Q: The target is a type II toxin-antitoxin system RelE/ParE family toxin from Brevundimonas sp.

Target sequence: MRRIEWSERAADQLEAAMDWYGERNPDYADVLTDRILETLTALATRPIGRPGERDGTFEKRVLRTPYLLIFALDEDELKVLRLFHLSQDRSEWTQGMDEPQA

Starting binder: SEFNKKMLKSFKELFKEVEEKLKKLAKEKGVKVSDLSFEDLEDVVDEIEEEHPDNEYLEKFAGEFYDAILRNSNVEEAIEAFKKFLEELENQ

This is the structural model for those sequences.
Amino acid sequence: MRRIEWSERAADQLEAAMDWYGERNPDYADVLTDRILETLTALATRPIGRPGERDGTFEKRVLRTPYLLIFALDEDELKVLRLFHLSQDRSEWTQGMDEPQA
Amino acid sequence: SEFNKKMLKSFKELFKEVEEKLKKLAKEKGVKVSDLSFEDLEDVVDEIEEEHPDNEYLEKFAGEFYDAILRNSNVEEAIEAFKKFLEELENQ
């Protein structure tokens, strides 16, 4: 099982999502958190995702949520690079103008 | 734009399928659609996703629908919110 590491940007995106939904529907904000963590745990065990838009990245939808995980793998780690809302403009990420490590 | 027209057409067709499946499920359970749970709505959206694996707009459709679920207190409000989203999209 790989260790899960969060980029600074992905951690900020998770925090923003939790704040937004926590204000509007706190019970379902908890459901969202649980579904994201379950998906990551499964990916850390068996990394089943599709190739991402940038080389060396992968994507996985968090089922029953509006979120998409962007991640990278090495031998020992799964690094969460981004957590995007499916309606969010991803053009800076797609065009390589957004730093993967941050 | 032509992309937005195709997406809107697909969203309307998928939403009609969601509504039809919800009515069928409610009838089977002997309740109104407004009495269904969010889990029931999520199960219907899952079924739609399984039935349309090659639809290029499906991920965005499901994303908007799950967003409506997360933002609202019940199935009726989530459906109303999604209808308003479609109206906004049509008026662009």
């Amino acid at each position: 099982m790989r260790r899960i590491e969060w980029s600074e940007r992905a951690a900020d995106q998770l925090e923003a999502a939790m704040d937004w939904y926590g204000e509007r529907n706190p019970d379902y904000a908890d459901v969202l958190t649980d579904r994201i963590l379950e998906t990551l745990t499964a990916l850390a065990t068996r990394p089943i995702g599709r190739p991402g838009e940038r080389d060396g990245t992968f994507e996985k939808r968090v089922l029953r949520t509006p979120y998409l995980l962007i991640f990278a793998l090495d031998e020992d780690e799964l690094k969460v690079l981004r957590l995007f809302h499916l309606s969010q403009d991803r053009s800076e990420w797609t065009q390589g103008m957004d730093e993967p490590q941050a | 734009s032509e992309f937005n027209k195709k997406m809107l057409k697909s969203f309307k067709e998928l939403f009609k399928e969601v509504e039809e499946k919800l009515k069928k499920l409610a009838k089977e359970k002997g309740v109104k659609v407004s009495d269904l749970s969010f889990e029931d709505l999520e199960d219907v959206v899952d079924e739609i996703e399984e039935e349309h694996p090659d639809n290029e707009y499906l991920e965005k459709f499901a994303g908007e629908f799950y967003d409506a679920i997360l933002r609202n207190s019940n199935v009726e409000e989530a459906i109303e919110a999604f209808k308003k989203f479609l109206e906004e999209l049509e008026n662009q």

A: All structures and binding outcomes here are computed predictions rather than measurements.

Q: In the first trial, is the F38V, L70N variant a tighter or a looser binder than its parent, the starting design?

A: Looser, by prediction. In the parent's binder, F38 rests on target Y28, and L70 on target Y21, Y28 and P66. The variant has no reliable placement. Shrinking one side chain and making the other polar probably weakens this hydrophobic patch, though their effects cannot be separated.

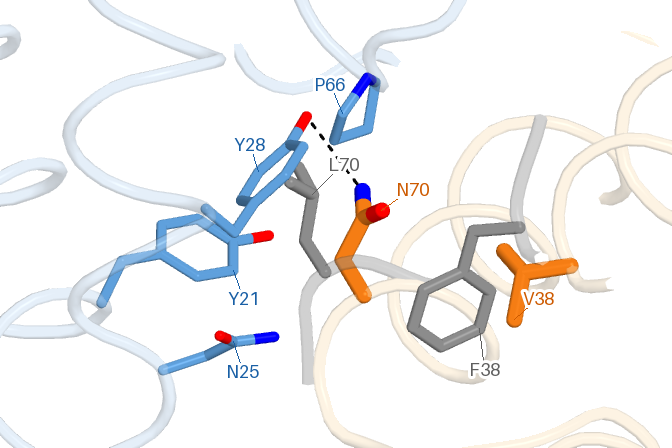
L70N and F38V near target Y21, N25, Y28 and P66, with old side chains gray, new ones orange and target residues blue. These views use one predicted model apiece and draw its polar contacts as dashes; the description keeps to bonds found in a majority of the models.

Q: Characterise the binding outcome of D46L with L70F.

A: Greatly improved predicted binding. Position 46, in the binder's second helix, gives up its salt bridge to target R64. In the third helix, F70 keeps the leucine's packing partners and adds target L32 and T65. The ring plausibly fills this patch better, although neither substitution is tested alone. Both enter the new parent.

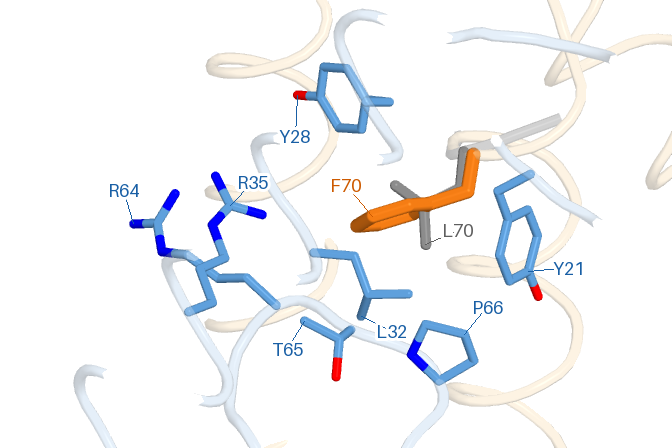
L70F among target Y21, Y28, L32, T65 and P66.

Q: Tell me whether R71Q leaves binding better or worse than the parent's.

A: Worse, as modelled. Binder R71 lies against target Y21 and R24. Glutamine keeps both and adds W20, so the contacts do not explain the decline.

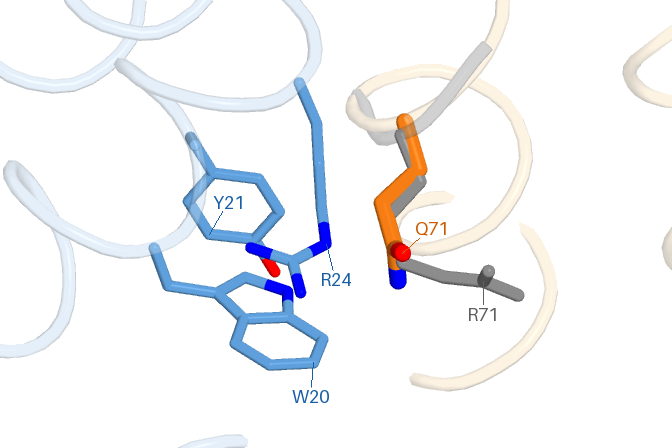
R71Q beside target W20, Y21 and R24.

Q: Does D43E represent an improvement?

A: No, a predicted regression. Binder D43 forms a salt bridge with target R64, which glutamate hardly reaches. The charge is unchanged, so the extra length probably misplaces the carboxylate.

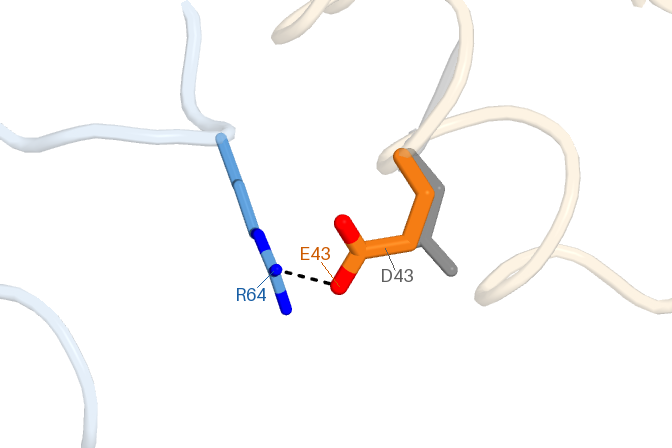
D43E beside target R64.

Q: Would the E59S variant bind more weakly or more strongly?

A: Much more weakly, the prediction says. Binder E59, in the third helix, pairs with target R50 and lies against R61. Serine only grazes target L86, and binder D67 loses its hold on target H85. A short, neutral side chain seems unable to engage these arginines.

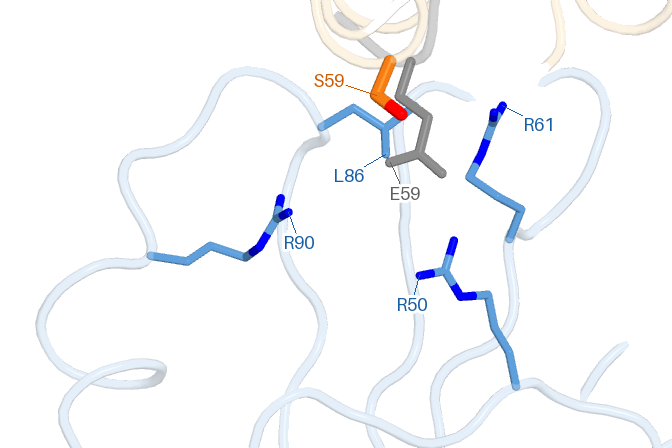
E59S with target R50, R61, L86 and R90.

Q: I'm worried F70S might wreck binding. Should I be?

A: Yes, binding is predicted to worsen sharply. Serine hydrogen-bonds to target Y21 but gives up the ring's packing on L32, T65 and P66. Binder F38 and E42 also lose target Y28. A polar contact appears to be poor compensation for hydrophobic bulk here.

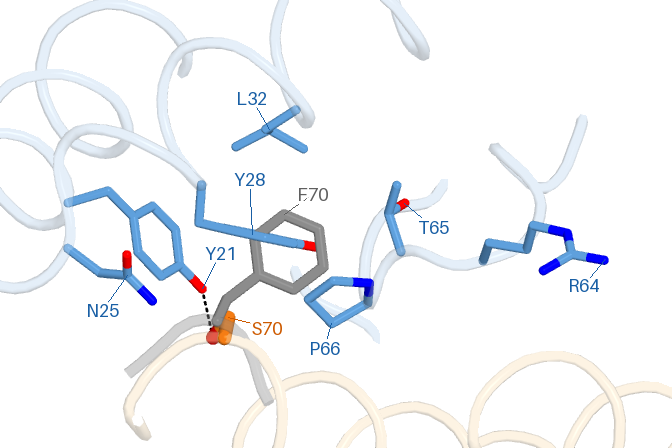
F70S among target Y21, Y28, L32, T65 and P66.

Q: Is the N72D variant tighter or looser than the parent?

A: Far looser, as computed. This binder loop residue keeps its backbone hydrogen bond to target N25, while binder E42 and R71 lose packing on target Y28 and Y21, respectively. The new charge may unsettle the loop, but its own contacts offer no explanation.

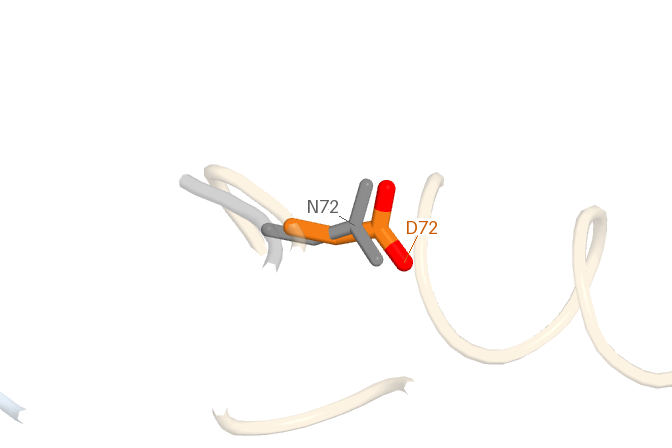
N72D, with no target residue near enough to be drawn.

Q: What is the binding outcome of E59K with F70M?

A: Severely impaired, by prediction. Binder K59 pairs with the target's own E59, but loses the R50 bridge and sits near the like charge of target R90. Methionine keeps much of the ring's packing but loses target T65, and binder F38 and R71 also shed contacts. Repulsion and poorer packing could both contribute.

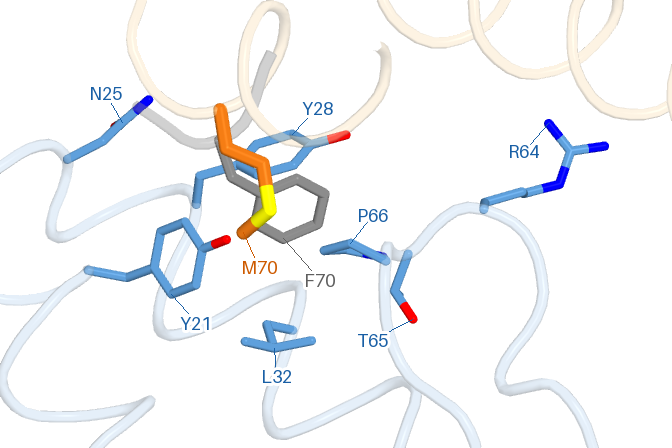
F70M among target Y21, Y28, L32, T65 and P66.

Q: Does E49L with E59A leave binding better or worse?

A: Much worse, with no dependable complex predicted. In the parent, binder E49 bridges to target R61 and binder E59 to target R50. Removing both acids probably leaves these arginines without partners.

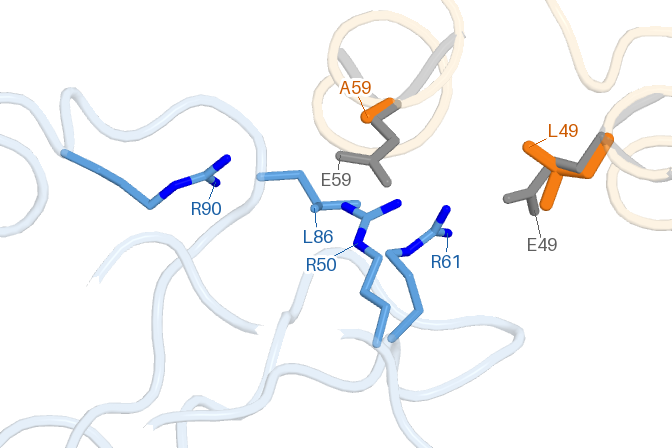
E49L and E59A laid onto the parent's pose, with target R50, R61, L86 and R90.

Q: Is E59P with Y66K an improvement?

A: No, a large predicted regression, and the binder's position becomes uncertain. Proline removes the acid at 59 and may distort the helix. Lysine replaces a binder ring that lies on target R64, T65 and P66, putting positive charge near an arginine. Either could be responsible.

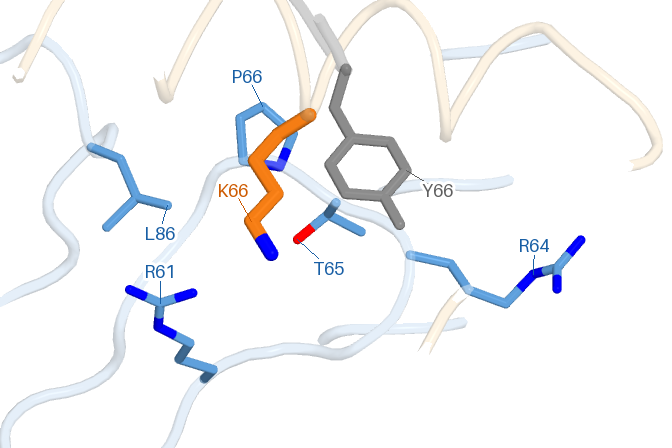
Y66K near target R61, R64, T65 and P66.

Q: Would E64K bind more weakly or more strongly?

A: More weakly, the model suggests. Binder E64 hydrogen-bonds to target S87, whereas lysine only brushes it, probably because it cannot accept that bond. Binder R71 also ends up close to the like charge of target R24.

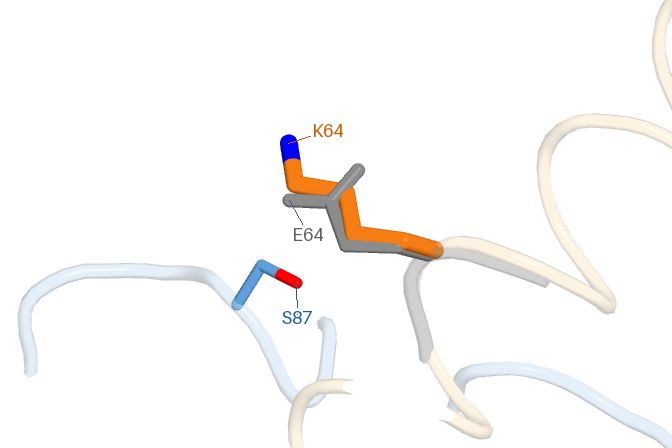
E64K beside target S87.

Q: Should I worry that D43A with N72P might wreck binding?

A: Yes, predicted binding falls steeply, with no convincing bound arrangement. Alanine cannot keep the salt bridge to target R64, and proline constrains the binder backbone where it bonds to target N25. Their shares of the loss are unknown.

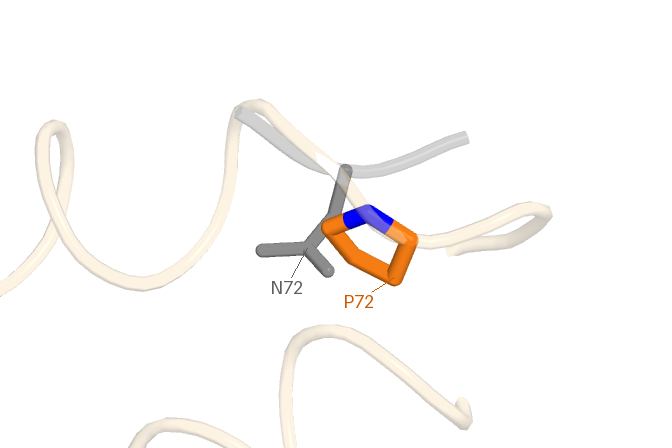
N72P, with no target residue within drawing range.

Q: Is the E42D, R71D variant tighter or looser?

A: Far looser, by prediction, and it cannot be placed reliably. Binder E42 hydrogen-bonds to target Y28 and bridges to R35 and R64, a span aspartate may be too short for. D71 also replaces the long side chain lying against target Y21 and R24, so the cause stays ambiguous.

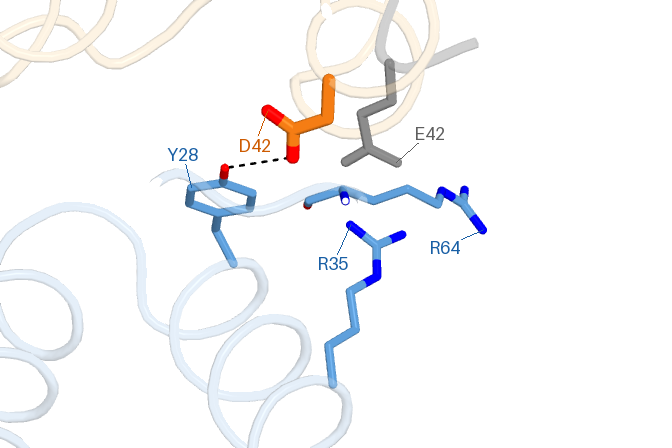
E42D with target Y28, R35 and R64.

Q: How would you characterise the outcome of G63M?

A: Impaired binding is predicted. Binder G63, in the third helix, only skims the target. Methionine packs against target R61, P66, Y67 and L86, but binder E64 loses its bond to target S87, and binder Y66 and D67 lose some packing. The bulk seems to displace its neighbours.

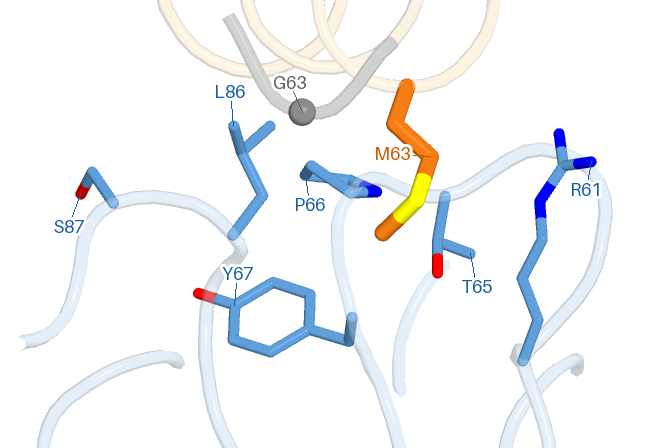
G63M among target R61, P66, Y67, L86 and S87.

Q: Tell me whether Y66W leaves binding better or worse.

A: Better, as modelled. Tryptophan covers the same target R64, T65 and P66 as tyrosine, and binder F70 now also reaches target V31. The broader ring may seat the helix more snugly. This variant becomes the parent.

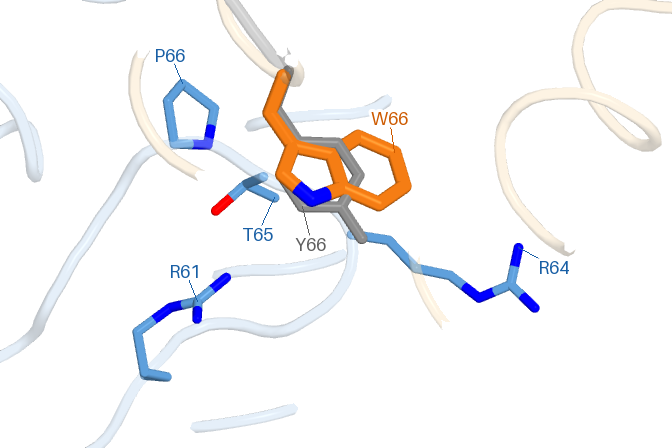
Y66W against target R64, T65 and P66.

Q: Do F3K, F38Y, A62S and N74S together represent an improvement?

A: Yes, a predicted improvement. Binder Y38 rests on target Y28 as phenylalanine did, and S62, like alanine, only skirts target R61 and L86. Positions 3 and 74 make no lasting target contact before or after. The contacts do not explain the gain or single out a substitution, and all four carry forward.

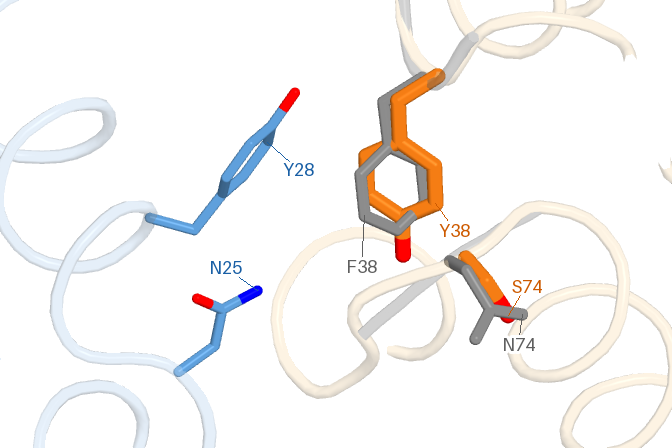
F38Y and N74S, with target N25 and Y28.

Q: Would E59Q bind more weakly than the parent, or more strongly?

A: More weakly, according to the prediction. In this parent, binder E59 lies on target L86 and forms its salt bridge with R90. Glutamine keeps the packing but loses the bridge. Since the two side chains are similar in size, the charge is probably what matters.

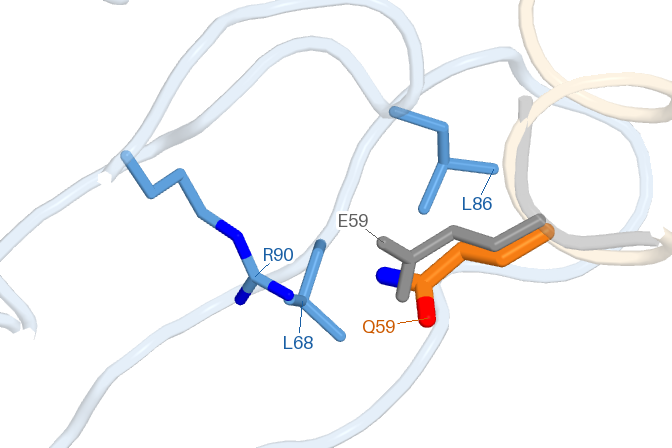
E59Q with target L68, L86 and R90.

Q: Which design is best overall?

A: The one combining D46L, L70F, Y66W, F3K, F38Y, A62S and N74S. It is predicted to bind far better than the start, with a confidently modelled interface.

Final binder: SEKNKKMLKSFKELFKEVEEKLKKLAKEKGVKVSDLSYEDLEDVVLEIEEEHPDNEYLEKFSGEFWDAIFRNSSVEEAIEAFKKFLEELENQ

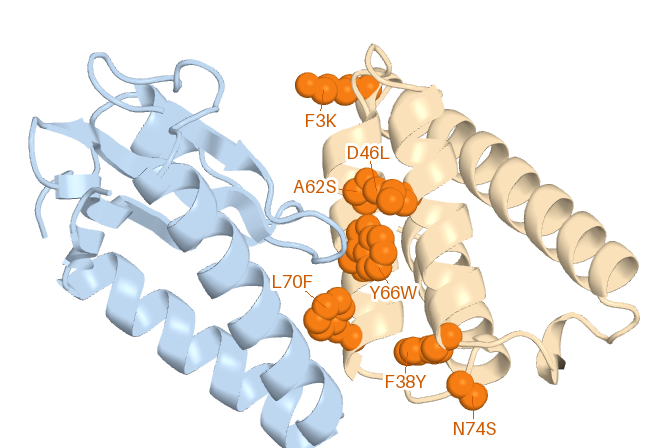
The final complex, with the target pale blue, the binder pale orange and side chains that differ from the start as orange spheres.

Q: What does this target want from a binder?

A: The predictions favor an aromatic centre flanked by acids. Binder F70 fills the patch around target Y21, Y28, V31, L32 and P66. W66 covers target R64 through P66, and a ring at binder position 38 rests on target Y28.

Around these, binder E42 pairs with target R35 and R64, D43 with R64, E49 with R61, and E59 with R90 or, in earlier models, R50. The single substitutions favor aspartate's length at 43 and a negative charge at 59, while the evidence for 42 and 49 comes only from paired changes. The acid at 46 can go, at least alongside L70F. Binder E64 and D67 hydrogen-bond to target S87 and Y21, and R71 and N72 meet the target around R24 and N25.

The predictions disfavor a small polar residue at binder position 70, methionine's bulk at 63, lysine at 64, glutamine at 71 and aspartate at 72. Added contacts are expected to help only if the surrounding interface holds.